# Shaping a nanobody against a TetR-family regulator

The target is a bacterial transcriptional regulator of the TetR family. The site is a largely helical surface with a loop along one edge, and the binder is a 120-residue nanobody.

Target sequence: MTTARRSDATRAAILEAARERFATDGYERATIRAIARDAGIDPSMVMRYYGNKEGLFAAASEIEVDLPELGGLPAQHIGAVLVGHFLERWERDDVLTGMLRVAVTNEAGAERMREIFAAQLGPVTRGVCPDPAEAPQRAALVASQILGMALSRYVLRFPPAVEMTPEEIVAWLSPTVQRYLTAETP

Starting nanobody: DVQLVESGGGLVQAGGSLGLSCAASGTIPRILIMGWYRQAPGKQREMVATSVYGYLTIYADSAKGRFTISRDNAKNTVYLQMNSLKPEDTAVYYCNYYELRPSGSLSDYWGQGTQVTVSS

Predicted starting complex, target first:
Amino acid sequence: MTTARRSDATRAAILEAARERFATDGYERATIRAIARDAGIDPSMVMRYYGNKEGLFAAASEIEVDLPELGGLPAQHIGAVLVGHFLERWERDDVLTGMLRVAVTNEAGAERMREIFAAQLGPVTRGVCPDPAEAPQRAALVASQILGMALSRYVLRFPPAVEMTPEEIVAWLSPTVQRYLTAETP
Amino acid sequence: DVQLVESGGGLVQAGGSLGLSCAASGTIPRILIMGWYRQAPGKQREMVATSVYGYLTIYADSAKGRFTISRDNAKNTVYLQMNSLKPEDTAVYYCNYYELRPSGSLSDYWGQGTQVTVSS
Repeated sequence: MTTARRSDATRAAILEAARERFATDGYERATIRAIARDAGIDPSMVMRYYGNKEGLFAAASEIEVDLPELGGLPAQHIGAVLVGHFLERWERDDVLTGMLRVAVTNEAGAERMREIFAAQLGPVTRGVCPDPAEAPQRAALVASQILGMALSRYVLRFPPAVEMTPEEIVAWLSPTVQRYLTAETP
Repeated sequence: DVQLVESGGGLVQAGGSLGLSCAASGTIPRILIMGWYRQAPGKQREMVATSVYGYLTIYADSAKGRFTISRDNAKNTVYLQMNSLKPEDTAVYYCNYYELRPSGSLSDYWGQGTQVTVSS
């Protein structure tokens, strides 16, 4: 096999070892040295490919949000489904919270978050907004509400944000998200 | 095939109450939305009340304050309590579920309908 194919196998082995170590030890306890040892690779190679632990985490993390295809729903439900679905995803495990922490300081993490939100919000926003030319801006505003809720509740842990039930969060955020999606004017 | 079956319809005098329920004939694995629609003769079917994700309820203006939707997720059952009924509430009432399929698509299910008649 060529050097390029050996390099691909090396990266795959590193990512697999990283996923196992992050799952077993958690983000804080996992180390590049331990991951490299598990993969049979020099730690310098891991650093060359991924930069640091944050970059490795961003590359190794498998994040599925997978919004439903919403085209068959009555339009007035879409805000609630979006908020509910993202909240459900954030509650499933701590992977998306970990990515949010990484994204604020690491460019690879920021790129992954941009990809996730563009893939999830782009299609639904284009499908429901009054002017398709505004869809990118409307989707960004929707993302800002979802990310702001997540930052407040899961990262910064503001007591009122932590203490709200999922039902209360959906009830308060859904009308705001709905407005960004479907309002004719600002 | 899974079918939704409404029950609880009938004839009632104005000012009275009725409770509707809807049951599925089989298993629907993941239901995001449960709701009630109605259709009066010569009119289009209209939403009456929906329960979204179990977190949010939405009512038509004509139903607010008089009707209450509830759901039992363990039984995949939705209810509609209708109070202070008026002759204009006379319609066939349908339950409706939206299922999230593993593919990511949404499938809707509709009941056959139950007649509600409100006499003056």

Every structure and every verdict on binding here comes from computation, with no experimental measurement behind it. Numbering is sequential along each chain and follows no antibody scheme.

At the start, the nanobody's CDR3 lies along the target's P68, E69, L73 and P74. CDR2 covers the target helix bearing H77, V81 and H85 and reaches another around V170, while CDR1 touches the target's H77 and E88. Each trial alters the working design, meaning the best nanobody so far.

## CDR3 and CDR1 along the target loop

Trial 1 makes L100Q in CDR3, where leucine rests against the target's P68. The prediction: a better binder. Glutamine keeps that contact and adds a hydrogen bond to the backbone of target D66. Nearby, the binder's L32 now meets target P68, and its I33 meets target V81. The amide probably helps by satisfying an exposed backbone group, which leucine cannot do. Q100 is carried forward.

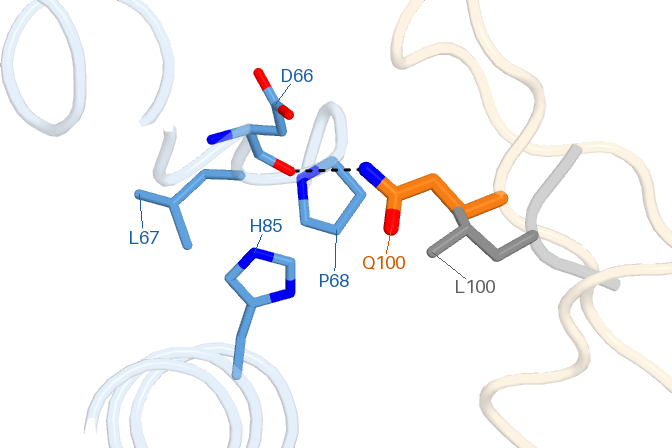
L100Q with target D66, L67, P68 and H85, showing the old side chain in gray, the new one in orange and the target's residues in blue. Dashes in these pictures mark polar contacts in a single prediction; a bond that most other predictions lack is treated as absent in the text.

Trial 2 makes G104N at a CDR3 glycine whose backbone hydrogen-bonds to that of target E69. According to the structural model, G104N increases binding to the target. The backbone bond survives, and the new side chain lies against target D66, plausibly giving CDR3 extra purchase on the loop. N104 joins the working design.

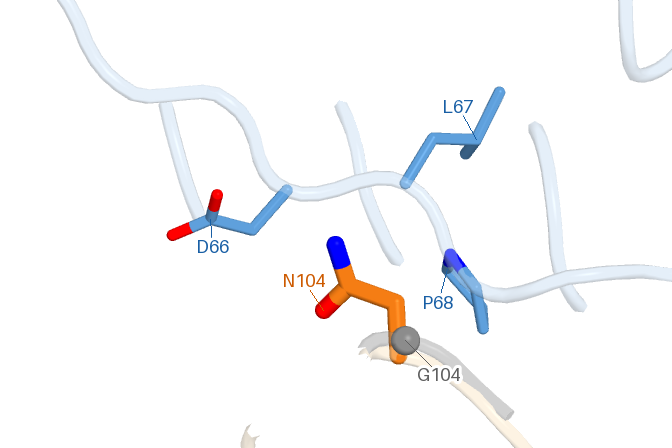
G104N with target D66, L67 and P68.

Trial 3 is L32I+L106V. In CDR1, L32 touches target P68; in CDR3, L106 touches target L73. This variant is predicted to bind more avidly than the working design. I32 spans the target's P68, L73 and V81, while V106 sits against its G72 and L73. Compact, beta-branched side chains may fit this nonpolar patch more closely, though neither substitution can be credited alone. Both are kept.

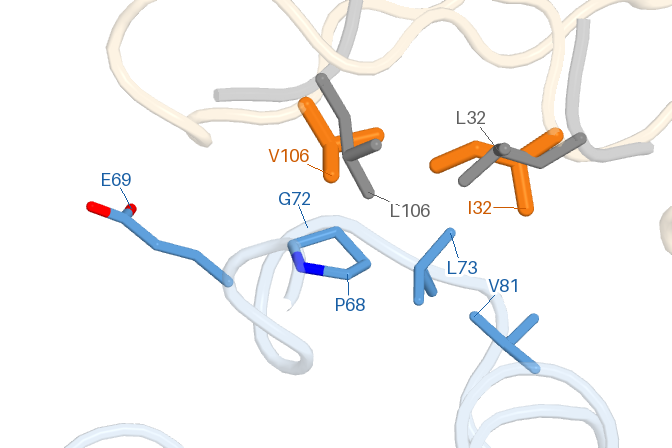
L32I+L106V with target P68, E69, G72, L73 and V81.

## The central helix and its margins

Trial 4 puts V52M into CDR2, where valine sits on the target's A80 and V81. In this variant, the binder's predicted hold is far weaker. The model cannot place the nanobody reliably, so there are no new contacts to read. Methionine may be too long for a position so close to the helix. V52 stays.

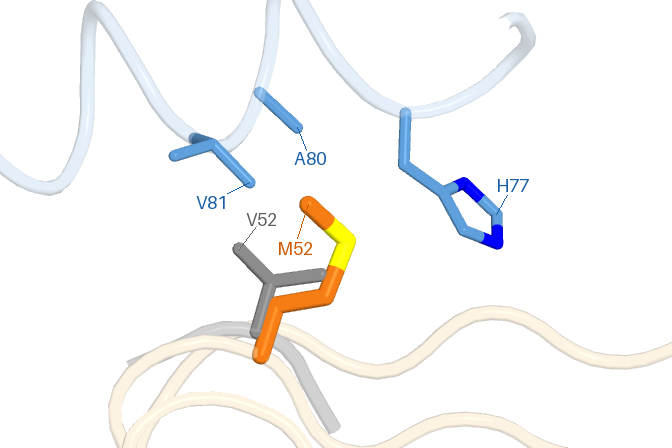
V52M laid onto the earlier design's pose, with target H77, A80 and V81.

Trial 5 makes R30Y in CDR1. This arginine begins the run in a salt bridge with target E88, but now lies near the target's R92, another positive charge. The prediction: a much worse binder. No dependable complex emerges. Removing a like-charge pairing might sound helpful, and the contacts do not explain the loss. R30 is retained.

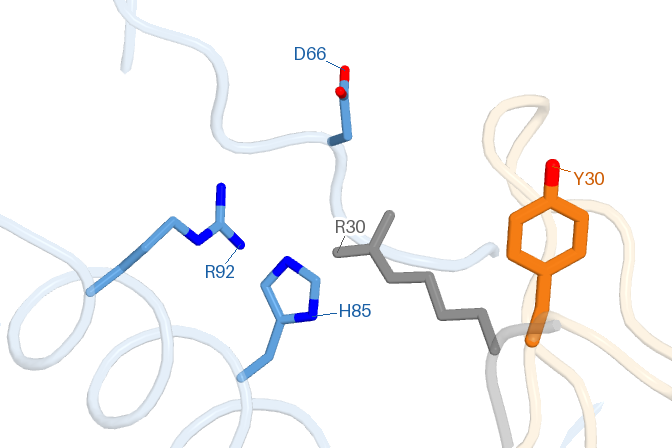
R30Y laid onto the earlier design's pose, with target D66, H85 and R92.

Trial 6 makes V106W, replacing the CDR3 valine that meets target G72 and L73. In the model, V106W sharply decreases binding. Tryptophan reaches the target's P68, L73 and V81 and hydrogen-bonds to its E69 backbone. The binder's R30 leaves target R92 for a salt bridge with E88, and its N104 gains target P68. However, binder I32 loses target P68 and binder Y55 loses target G84. The indole may win its contacts by displacing well-seated neighbours. V106 stays.

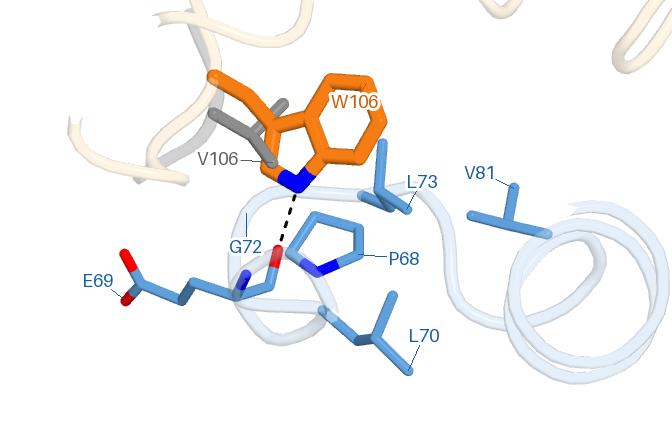
V106W with target P68, E69, L70, G72, L73 and V81.

Trial 7 makes I33F in CDR1, where isoleucine nestles among target P74, H77 and V81. The variant is expected to bind far less avidly than the working design. Phenylalanine keeps those partners and adds target L73, but the hydrogen bond from binder T50 to target H77 disappears. The ring probably disturbs the fit around that histidine, and I33 is kept.

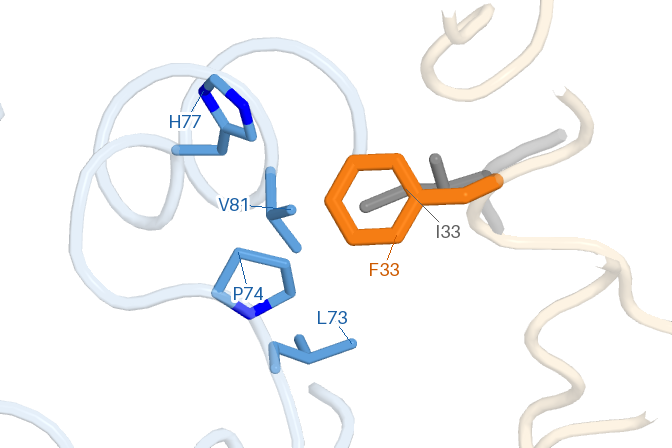
I33F with target L73, P74, H77 and V81.

## CDR2 on the helices, CDR3 at the edge

Trial 8 is L56K+N104G. CDR2's L56 lies on target V170 and A171, while N104 touches target D66 and L67 and pairs with the E69 backbone. Here the binder's modelled hold is much weaker, and its placement becomes uncertain. Lysine brings charge to a nonpolar contact and glycine undoes an earlier gain, so both may contribute. Neither is adopted.

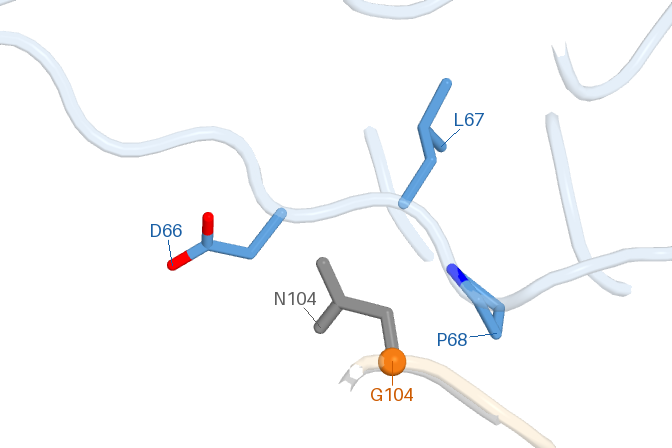
N104G laid onto the earlier design's pose, with target D66, L67 and P68.

Trial 9 is Y53L+N104T. CDR2's Y53 covers target V81, G84, H85 and E88 and hydrogen-bonds to H85; N104 holds the target loop at D66, L67 and E69. The prediction: a far worse binder. No bound arrangement is convincing. Leucine cannot supply the bond to H85, and threonine's branching could strain CDR3, but their effects cannot be separated. The pair is dropped.

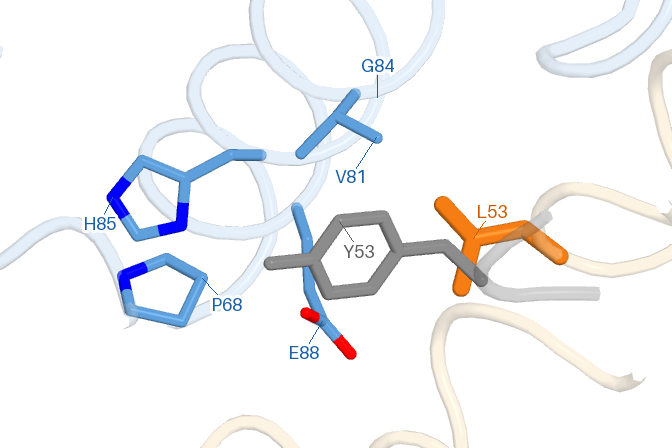
Y53L with target P68, V81, G84, H85 and E88.

Trial 10 is T50S+S105F. CDR2's T50 touches and hydrogen-bonds to target H77, while CDR3's S105 only grazes target E69. According to the model, the pair leaves binding essentially unaffected. S50 preserves both interactions with H77, F105 leans on E69, and binder R30 is no longer close to target R92. The hydroxyl seems to be what matters at position 50, although offsetting effects are possible. The working design is unchanged.

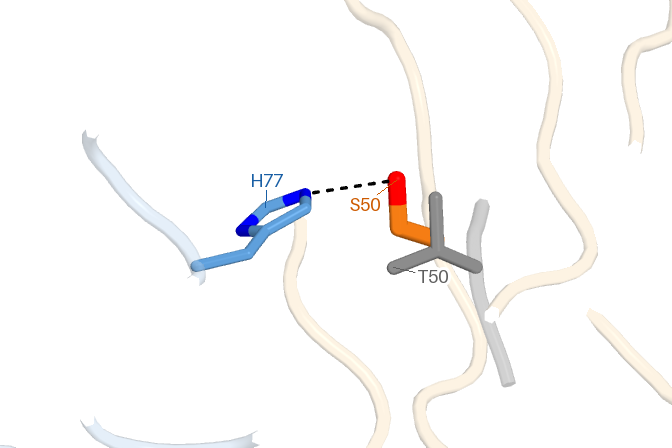
T50S with target H77.

Trial 11 makes Y53E alone, replacing the ring that runs along the target helix from V81 to E88 and bonds to H85. The variant is predicted to bind about as well as the working design. Glutamate gives up the packing but keeps the hydrogen bond. Binder R30 also bonds to target H85, binder V52 gains target H77, and binder Y55 loses target E88. The ring thus looks dispensable when H85 has polar partners and neighbours adjust. With no predicted gain, Y53 stays.

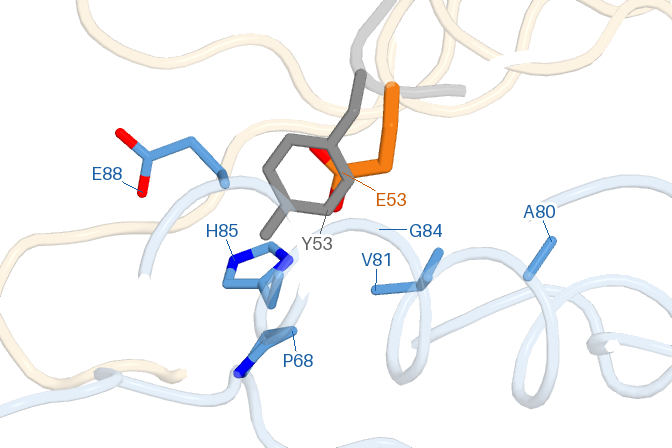
Y53E with target P68, A80, V81, G84, H85 and E88.

## The nonpolar patch and the acidic loop

Trial 12 makes I32F at the CDR1 isoleucine bridging target P68, L73 and V81. In this variant, the binder's computed hold is far weaker. The nanobody has no trustworthy position on the target, perhaps because a rigid ring cannot fit between loop and helix. I32 remains.

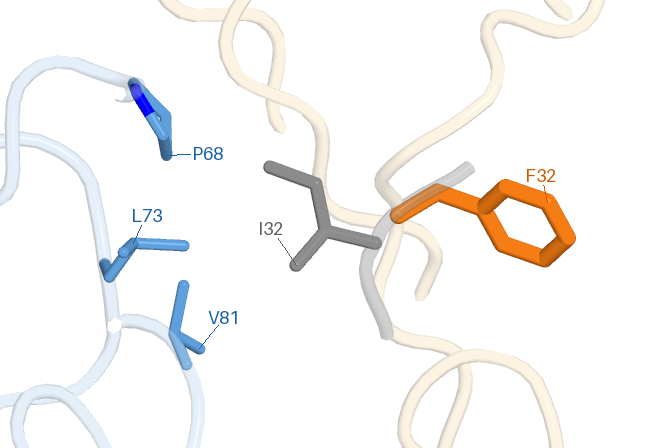
I32F laid onto the earlier design's pose, with target P68, L73 and V81.

Trial 13 tries I32M against the same target residues, P68, L73 and V81. The prediction: a much worse binder, again without a well-defined complex. Methionine is nonpolar and flexible, so hydrophobicity alone seems insufficient, and isoleucine's compact shape probably matters. The substitution is discarded.

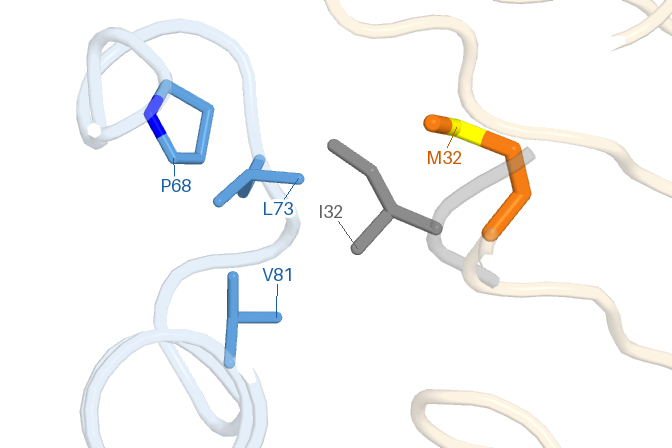
I32M laid onto the earlier design's pose, with target P68, L73 and V81.

Trial 14 makes N104D in CDR3, where asparagine contacts target D66 and L67 and shares a backbone hydrogen bond with E69. According to the structural model, N104D greatly decreases binding. Aspartate keeps no consistent contact with the target, and binder Y55 loses target G84. Because the shape hardly changes, repulsion from the acidic D66 and E69 is the likeliest cause. N104 stays.

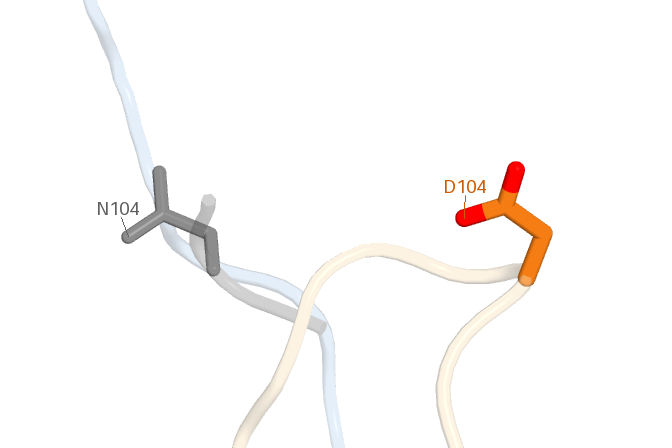
N104D with the old binder laid onto the new pose and no target residue near enough to draw.

Trial 15 makes I33W, at the CDR1 position facing target P74, H77 and V81. The variant is expected to bind much less avidly than the working design. Its placement is too uncertain for contacts to be assigned, but together with I33F it suggests that aromatic bulk fits poorly here. I33 is retained.

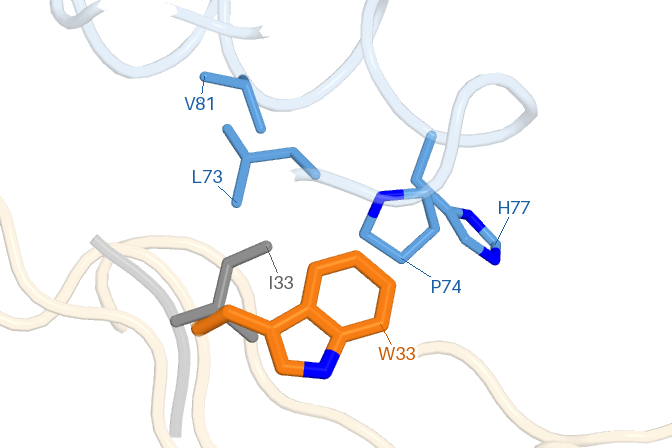
I33W with target L73, P74, H77 and V81.

## CDR2 across the helical face

Trial 16 is Y55W+N104L. CDR2's Y55 straddles the target helices, touching G84, L87, E88, P166 and V170, while N104 meets the target loop at D66, L67 and E69. The binder's predicted hold is far weaker. W55 loses G84 and L104 loses L67, although their other contacts persist, including the backbone bond, and binder R30 regains its salt bridge with target E88. These modest changes do not readily explain so large a drop or show which substitution causes it. Neither is kept.

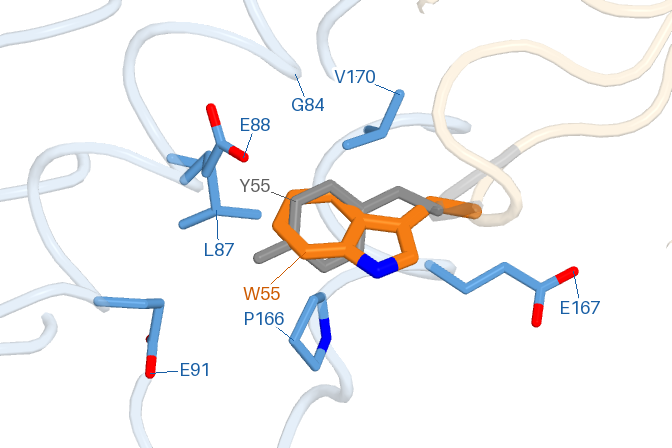
Y55W with target G84, L87, E88, E91, P166, E167 and V170.

Trial 17 is V52I+I58D, both in CDR2. V52 rests on target A80 and V81, and I58 on target H77. The prediction: a better binder. I52 keeps valine's partners and extends to H77, D58 still touches H77, and binder R30 no longer sits near target R92. Unlike methionine, isoleucine adds reach while preserving beta-branching, and aspartate may suit a histidine neighbour. Either could account for the gain, and both are carried forward.

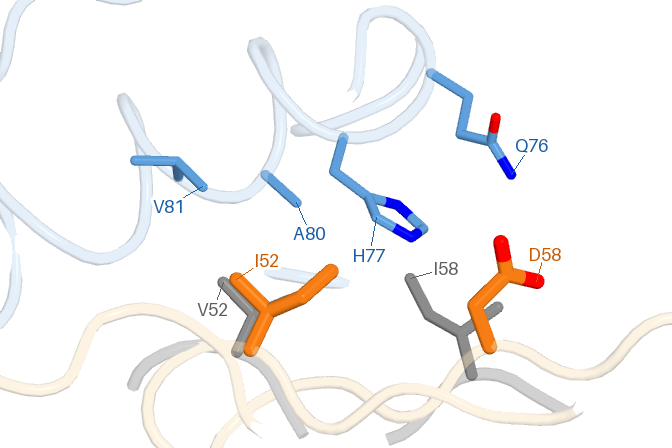
V52I+I58D with target Q76, H77, A80 and V81.

## The whole interface

The best design overall is L32I+V52I+I58D+L100Q+G104N+L106V. It is predicted to bind far better than the starting nanobody, and its interface is modelled with confidence.

Final nanobody: DVQLVESGGGLVQAGGSLGLSCAASGTIPRIIIMGWYRQAPGKQREMVATSIYGYLTDYADSAKGRFTISRDNAKNTVYLQMNSLKPEDTAVYYCNYYEQRPSNSVSDYWGQGTQVTVSS

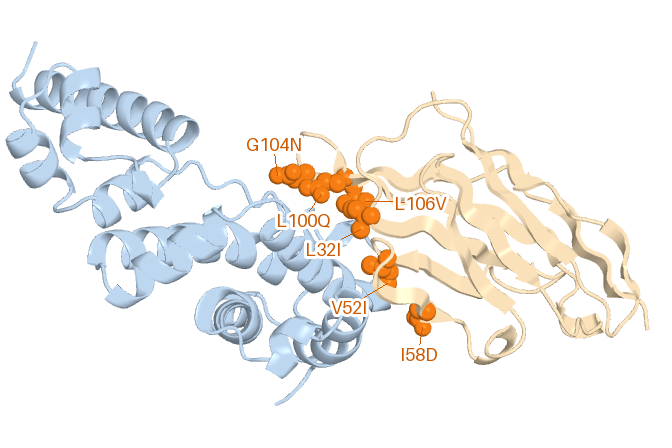
The final complex, with the target in pale blue, the binder in pale orange and side chains that differ from the start as orange spheres.

The predictions favor a core of compact, branched nonpolar side chains. The binder's I32, I33, I52 and V106 cover the target surface around P68, L73, H77 and V81, with the unvaried binder Y98 alongside on target L73 and P74. Farther out, binder Y55 and L56 extend the packing to the helix carrying target V170.

Around that core, the models favor well-placed polar groups: a hydroxyl at binder position 50 for target H77, a hydrogen-bonding side chain at 53 for target H85, and neutral amides at 100 and 104 for the acidic loop. Aspartate is accommodated at binder position 58, at least alongside I52.

The predictions argue against aromatic bulk at binder positions 32, 33 and 106, methionine at 32 or 52, tyrosine at 30 and negative charge at 104. On this surface they favor small adjustments that preserve the neighbouring contacts.